User: What chemical problem does a binder face on the transport-associated OB type 1 domain-containing protein from Sulfurovum?

Reply: The site spans strands and a loop, mixing charged side chains, hydrophobic patches and exposed backbone. A binder has to cover the greasy parts while replacing the hydrogen bonds that polar groups otherwise make with water. All structures and binding effects here come from computation, and none is measured.

User: The target sequence is: MSRIIATIKKIESIDSLNVVTFVANGSRLTMVSLELGEDISLGRSVTLSCKPTSVALAKPEILQDDMQMLLSYANQITVTITSIDKGRLLSSVLLRFGDATLEALIITASLERMGFEAGDTAVALIKVSDLSILEVLDA

The starting binder, a nanobody, is: QVQLVESGGGLVQAGGSLRLSCAASGFTGPPDGFAWYRQAPGKEREWVAAIDLNTGSTKYADSVKGRFTISRDNAKNTVYLQMNSLKPEDTAVYYCYVTSDGEYWGQGTQVTVSA

A model of the two together, with the target as the first chain:
């Protein structure tokens, strides 16, 4: 499980649906949840989590010419590839996002097709339903 | 650029009251909310209270519930923290925080509560 320390910036709610916006390492992150803990409020620090299977990678070229606007992913964060553990069928890609380390599990054939190497810049794509609040840090 | 100016800190006896103010300016659009944090000597900065300007919701840390009240001036981007029944453990530098197009912090105001 990858972990990101974030601060709650905005909470928007209709009935049980909650859309929460965070700031983490200078970027905006968005989570959707049907349930929020009582301690969730503007300005509080939290640990966010996501599974390695929930992290997709794109080439940094999508940051150009408003190409990010063509994707429904709300979470499109710039990362650095720190290492690749290449397996026969699956590869583990470790990523740095500011002070956070993320992991992406990628089919090895896809990784080879994309030509990623350690040190490269990539864009991590994470669905709003694939982020969750693990704990509140400043209570 | 957004600027926050805290005021109202000082020295007070236990059981006393203080009212902190945070005057905010320089917004390009309406802020989403304000919060107060504090940092006591030798401790990490902790969240104290927040007001959500879109819903009007206010929330408080357990350590201050029933003693502190966050509020805003309807005519200004000024936020207050009314601190009643002060205890020595409330001694800290208090910081104002605002979230809008970005995240902004004030310089802090000292509150010292003597026994």
């Amino acid at each position: 499980m990858s972990r990101i320390i974030a601060t709650i910036k905005k909470i928007e709610s209709i009935d049980s649906l909650n859309v929460v916006t965070f700031v983490a390492n200078g970027s905006r992150l968005t989570m959707v949840s049907l349930e929020l803990g009582e301690d969730i409020s503007l300005g509080r620090s939290v640990t966010l989590s996501c599974k390695p299977t929930s992290v997709a990678l794109a080439k940094p070229e999508i940051l150009q010419d408003d190409m990010q606007m063509l994707l429904s992913y709300a979470n499109q964060i710039t990362v650095t590839i720190t290492s690749i553990d290449k397996g026969r069928l699956l590869s583990s890609v470790l990523l740095r996002f500011g002070d956070a380390t993320l992991e992406a599990l990628i089919i090895t054939a896809s990784l080879e097709r994309m030509g990623f190497e350690a040190g490269d810049t990539a864009v991590a794509l994470i669905k709003v339903s694939d982020l969750s609040i693990l704990e509140v840090l400043d209570a | 650029q957004v600027q926050l100016v805290e005021s109202g800190g000082g020295l007070v006896q236990a059981g006393g009251s203080l009212r902190l103010s945070c005057a905010a300016s320089g917004f390009t659009g309406p802020p989403d909310g304000f919060a107060w944090y504090r940092q006591a000597p030798g401790k990490e900065r902790e969240w104290v209270a927040a007001i959500d300007l879109n819903t009007g919701s206010t929330k408080y840390a357990d350590s201050v519930k029933g003693r502190f009240t966050i509020s805003r001036d309807n005519a200004k981007n000024t936020v207050y923290l009314q601190m009643n029944s002060l205890k020595p453990e409330d001694t800290a530098v208090y910081y104002c925080y605002v979230t809008s197009d970005g995240e902004y912090w004030g310089q802090g105001t000292q509150v010292t509560v003597s026994a």

Numbering runs sequentially along each chain, with no antibody scheme. The first round swaps binder D32→W in CDR1, where the aspartate lies against target K10 and forms a salt bridge with it. Does that weaken the hold?

Reply: Yes, the predicted hold is much weaker than that of the incumbent, the best design so far. The variant has no reliable placement on the target. Tryptophan removes a complementary charge and adds bulk, and either could be responsible.

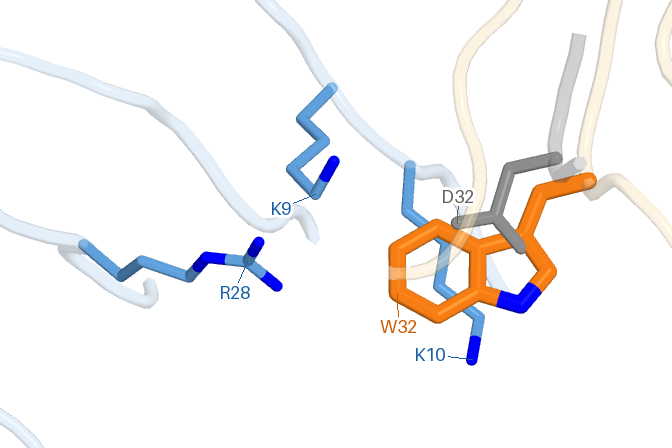
Binder D32→W near target K9, K10 and R28, with the old side chain gray, the new one orange and target residues blue. Throughout, dashed lines are the polar contacts of just the one model drawn; the text counts only contacts that most of the models share.

User: Binder T99, in CDR3, rests against target K9 and hydrogen-bonds to it. Where does T99→N stand relative to the incumbent?

Reply: Far behind in predicted binding, with no dependable docking arrangement. Asparagine can also hydrogen-bond, so polarity alone seems insufficient. Its amide reaches farther than threonine's hydroxyl and may miss the partner.

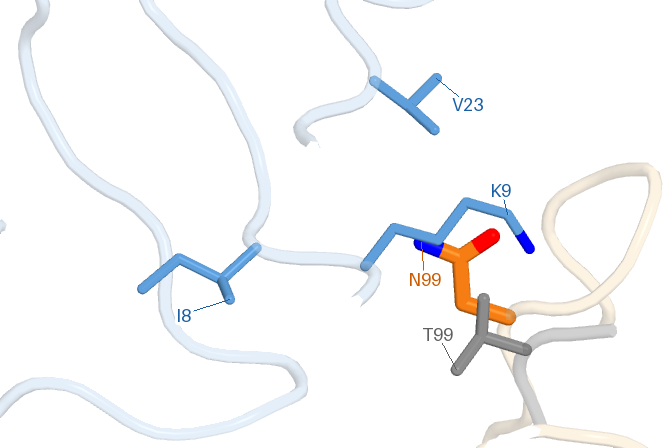
Binder T99→N, laid onto the earlier design's pose, near target I8, K9 and V23.

User: Would you expect T99→V, at that same contact with target K9, to destabilise the complex?

Reply: Yes, the complex is predicted to be less stable, and its geometry is uncertain. Valine is nearly threonine's shape but has a methyl in place of the hydroxyl, which suggests that the hydroxyl matters.

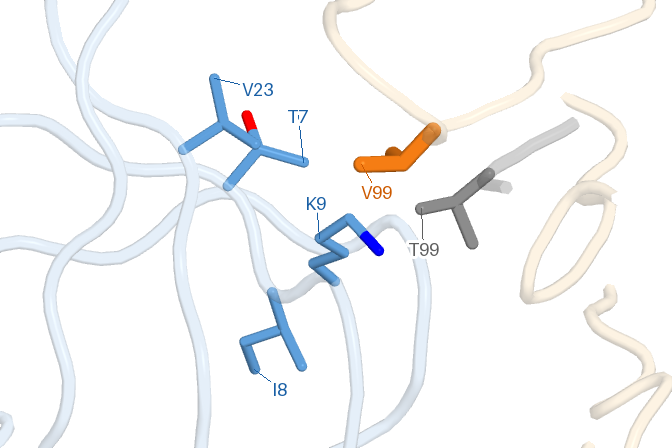
Binder T99→V near target T7, I8, K9 and V23.

User: Next in CDR3, binder S100 hydrogen-bonds through its backbone to target K9. Does S100→G loosen the grip?

Reply: Yes, the predicted grip is far looser, and no trustworthy pose emerges. Glycine retains the backbone groups, but its flexibility may stop the loop from holding them in position.

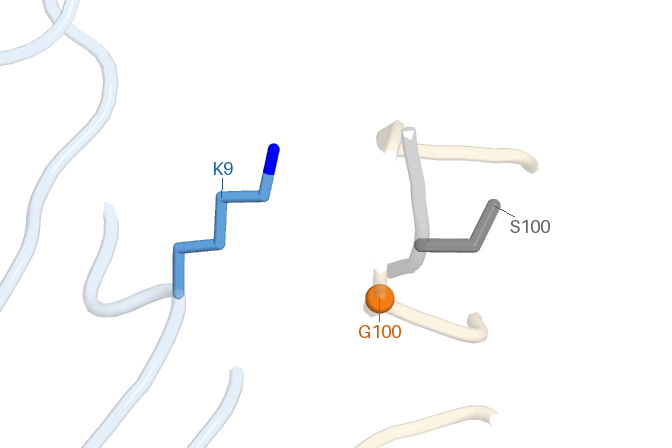
Binder S100→G beside target K9.

User: In CDR2, binder D52 sits against target L42. How does D52→N compare with the incumbent?

Reply: It comes out ahead in predicted binding and becomes the incumbent. N52 hydrogen-bonds to the backbone of target I11. The amide can donate a hydrogen bond, which a charged aspartate cannot, and it is probably easier to bury beside a leucine.

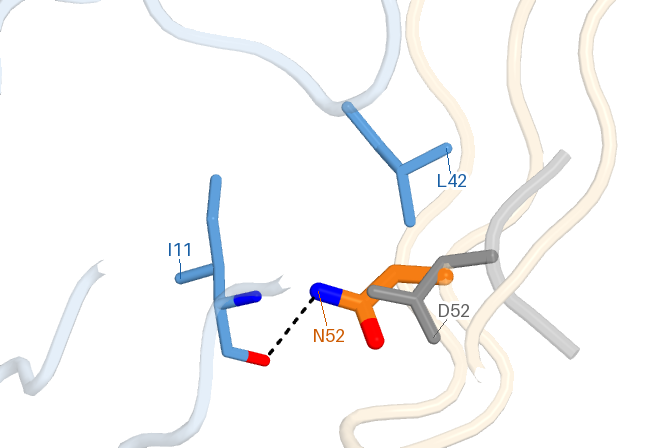
Binder D52→N near target I11 and L42.

User: With N52 in place, binder D32 still touches target K10, though without the salt bridge. Would D32→W destabilise this complex?

Reply: Yes, the predicted destabilisation is large, and again the binder finds no convincing placement. With no salt bridge to lose here, the trouble may lie in the ring's bulk or in the loss of negative charge near the lysines.

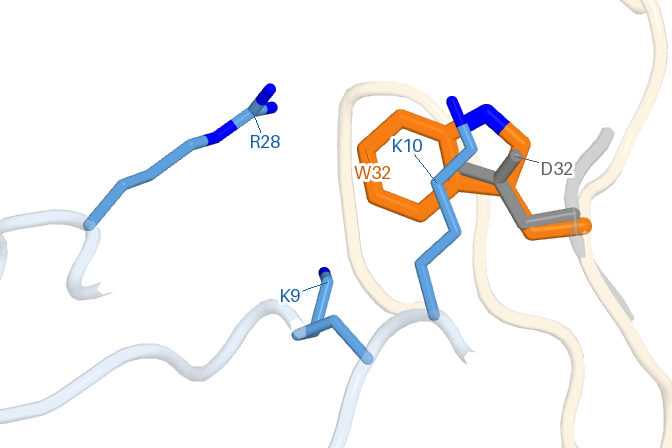
Binder D32→W near target K9, K10 and R28.

User: Binder T99 now lies against target K9 and hydrogen-bonds to both its backbone and its side chain. Does T99→W weaken the hold?

Reply: Yes, the computed hold drops sharply, leaving no credible pose. A large indole probably cannot fit where a small hydroxyl approaches the target strand so closely.

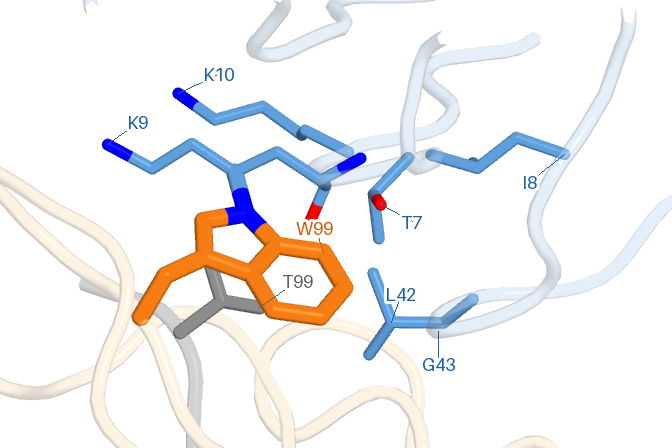
Binder T99→W near target T7, I8, K9, K10, L42 and G43.

User: Binder Y97, in CDR3, only grazes target T7, I8 and G43. Where does Y97→S stand?

Reply: Behind the incumbent in predicted binding. Serine makes no lasting contact, and binder T99 and S100 each lose a hydrogen bond to target K9. Even a lightly touching ring may support the neighbouring loop.

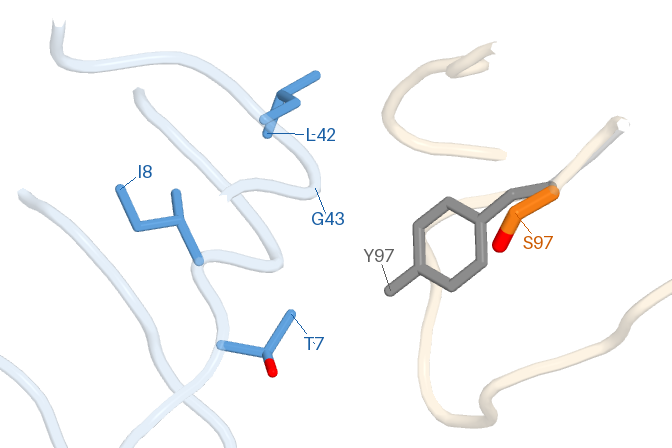
Binder Y97→S near target T7, I8, L42 and G43.

User: Binder E103, also in CDR3, forms a salt bridge with target K9. Would you expect E103→F to destabilise the complex?

Reply: Yes, stability is predicted to fall. The phenylalanine covers target T7, K9 and V23, and binder D32 picks up a salt bridge to K9. However, binder T99 loses a hydrogen bond to K9, and framework Y37 loses its packing against target G43. The added hydrophobic contact apparently does not repay those losses and the missing glutamate.

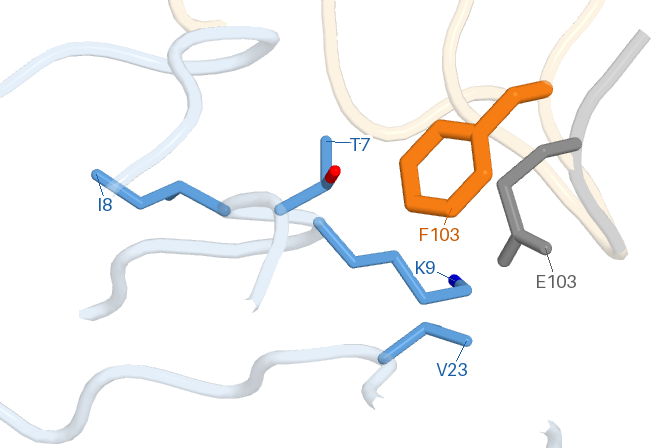
Binder E103→F near target T7, I8, K9 and V23.

User: Back at binder Y97, with its glancing contact to target T7, I8 and G43, does Y97→W reduce the hold?

Reply: No, the predicted hold becomes firmer, and this is the new incumbent. W97 settles against target L42 and G43. Glycine has no side chain, so the broader ring can plausibly lie close to the backbone and span a gap that tyrosine only partly fills.

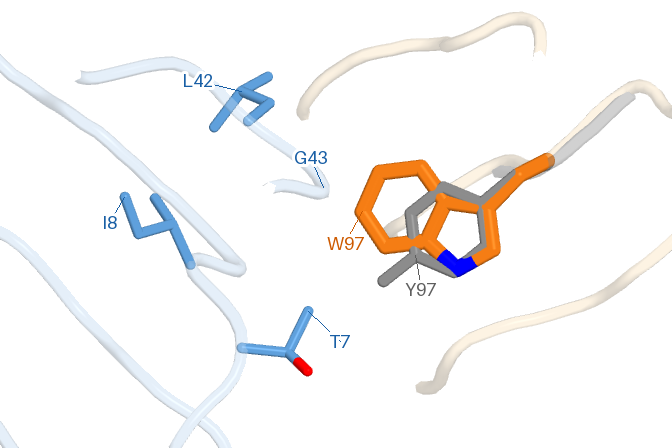
Binder Y97→W near target T7, I8, L42 and G43.

User: Binder A35, in CDR1, just brushes target L42. Where does A35→T stand against the incumbent?

Reply: Ahead in predicted binding, so it joins N52 and W97. T35 hydrogen-bonds to the backbone of target L42 and nestles against G43. Binder W97 shifts from target L42 to T7, and binder E103 gains contact with target K9 and V23, although binder T99 gives up its bond to the K9 side chain. Threonine seems to fill a small space while satisfying a backbone group.

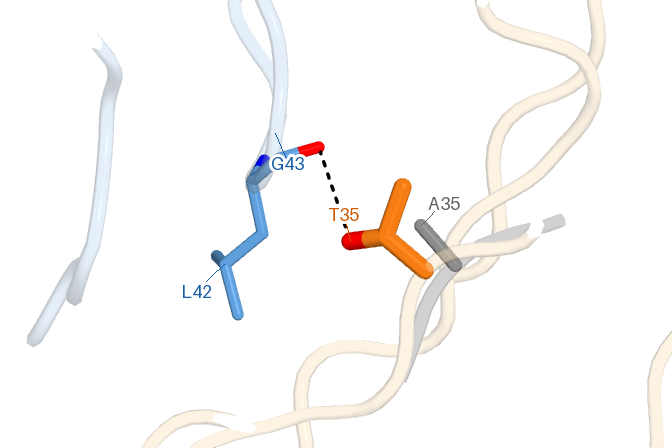
Binder A35→T near target L42 and G43.

User: In this incumbent, binder T99 touches target K9 and still hydrogen-bonds to its backbone. Would T99→V destabilise the complex now?

Reply: Yes, the prediction is a large loss of stability. Valine still touches K9 but cannot make the hydrogen bond. Binder S100 also loses its bond to K9, while binder T35 and E103 lose packing against target G43 and V23, respectively. The hydroxyl appears to keep a wider stretch of interface aligned.

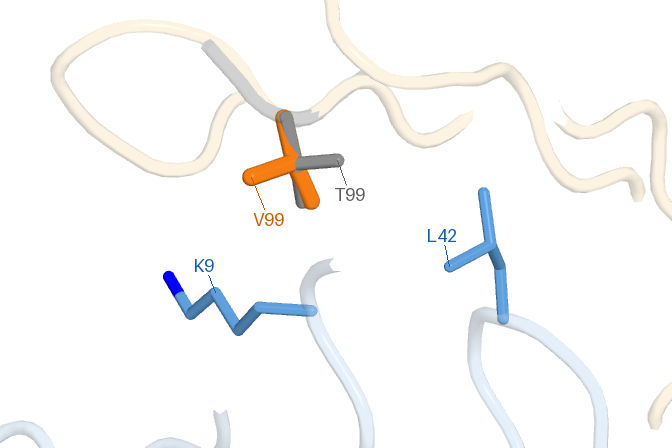
Binder T99→V near target K9 and L42.

User: Binder N52 bonds to the backbone of target I11 and leans on L42. Does N52→K weaken the hold?

Reply: Yes, the predicted hold is far weaker. Yet lysine keeps both contacts, and only the one between binder N54 and target E12 disappears, so the contacts do not explain so large a drop. Since asparagine outperforms aspartate too, this position may favor a compact, uncharged group.

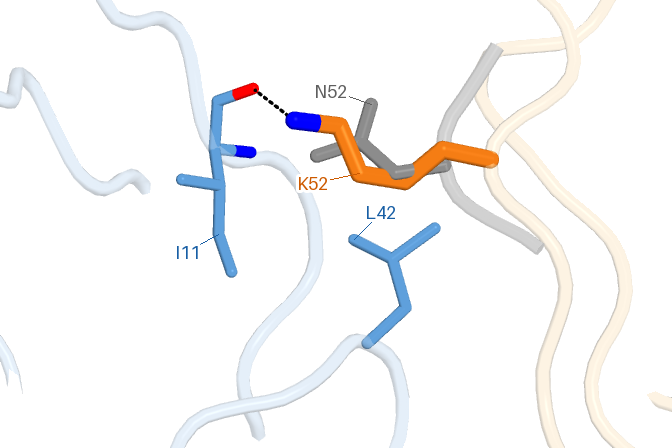
Binder N52→K near target I11 and L42.

User: Binder W97 lies against target T7 and G43. How does W97→S compare with the incumbent?

Reply: It falls far behind in predicted binding. Serine has no persistent contact, binder T35 loses its packing against target G43, and binder T99 and S100 lose hydrogen bonds to target K9. The order of tryptophan, tyrosine, then serine suggests that a large ring both covers the target and braces CDR3.

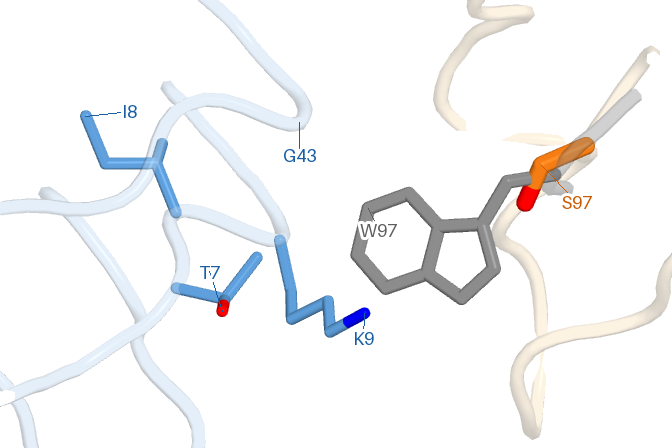
Binder W97→S near target T7, I8, K9 and G43.

User: Binder T35 bonds to the backbone of target L42 and touches G43. Would you expect T35→G to destabilise the complex?

Reply: Yes, it is predicted to be much less stable. Glycine keeps no steady contact, binder W97 slips from target T7 back to L42, and binder E103 loses its packing and salt bridge with target K9. A new salt bridge from binder K59 to target E38 does not compensate. As with alanine, there is no hydroxyl, and glycine probably leaves a larger gap.

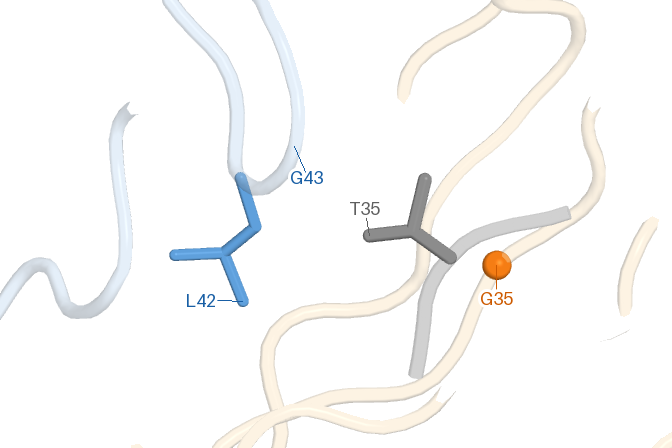
Binder T35→G near target L42 and G43.

User: Binder I51, in CDR2, has only marginal contact with target L42. Does I51→V reduce the hold?

Reply: No, the predicted hold is about the same, and the incumbent stays. Valine is just as peripheral, so trimming a carbon probably matters little. The salt bridge from binder D32 to target K10 disappears without an evident cost.

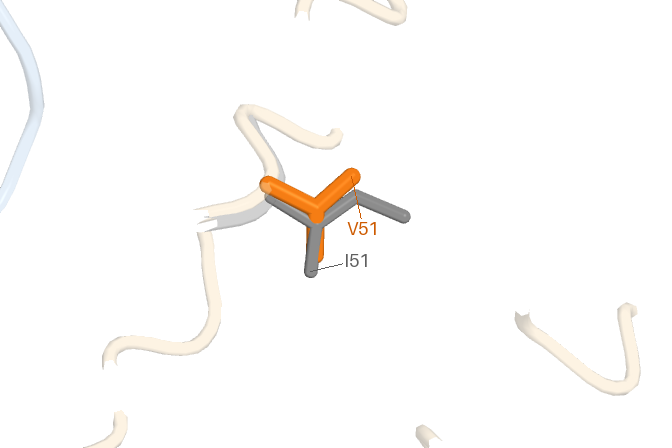
Binder I51→V, with no target residue close enough to be drawn.

User: Where does T99→I stand, given that binder T99 rests against target K9 and bonds to its backbone?

Reply: Far behind the incumbent in predicted binding. Isoleucine touches K9 without the hydrogen bond. Binder D101 loses its backbone bond to target R28, and binder T35 and E103 lose packing against target G43 and K9, respectively. Taken with asparagine, valine and tryptophan, this suggests a need for both threonine's compact shape and its hydroxyl.

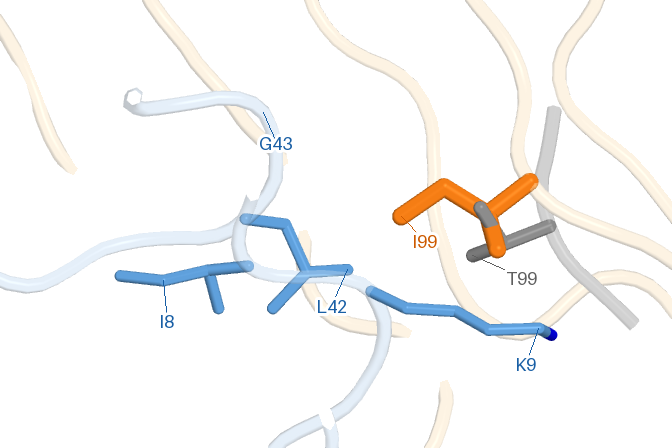
Binder T99→I near target I8, K9, L42 and G43.

User: Which design is best overall?

Reply: The one carrying A35→T, D52→N and Y97→W. It is predicted to bind far better than the start, with a confidently modelled interface.

Its sequence is: QVQLVESGGGLVQAGGSLRLSCAASGFTGPPDGFTWYRQAPGKEREWVAAINLNTGSTKYADSVKGRFTISRDNAKNTVYLQMNSLKPEDTAVYYCWVTSDGEYWGQGTQVTVSA

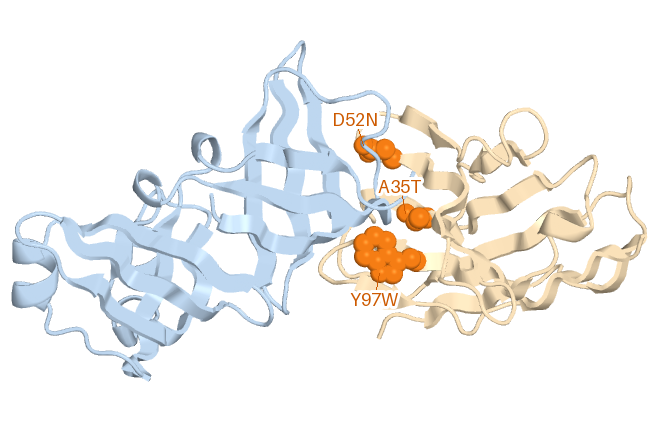
The final complex, with the target pale blue, the binder pale orange and side chains that differ from the start as orange spheres.

User: What does this target want from a binder?

Reply: The predictions favor compact, neutral side chains that hydrogen-bond to its backbone: binder T35 to target L42, binder N52 to target I11, and binder T99 to target K9. They also favor a broad aromatic ring at binder position 97, covering target T7 and G43.

Acidic residues suit the basic patch, with binder D32 beside target K10 and binder E103 paired with target K9 and R28. The binder's backbone from S100 to G102 adds hydrogen bonds to K9 and R28. Framework Y37 and W47 cover the target from S41 to R44, though no swap tests them, and binder position 51 tolerates valine.

The predictions argue against tryptophan at binder position 32, phenylalanine at 103, charge at 52, serine at 97, glycine at 35 or 100, and every replacement tried for T99.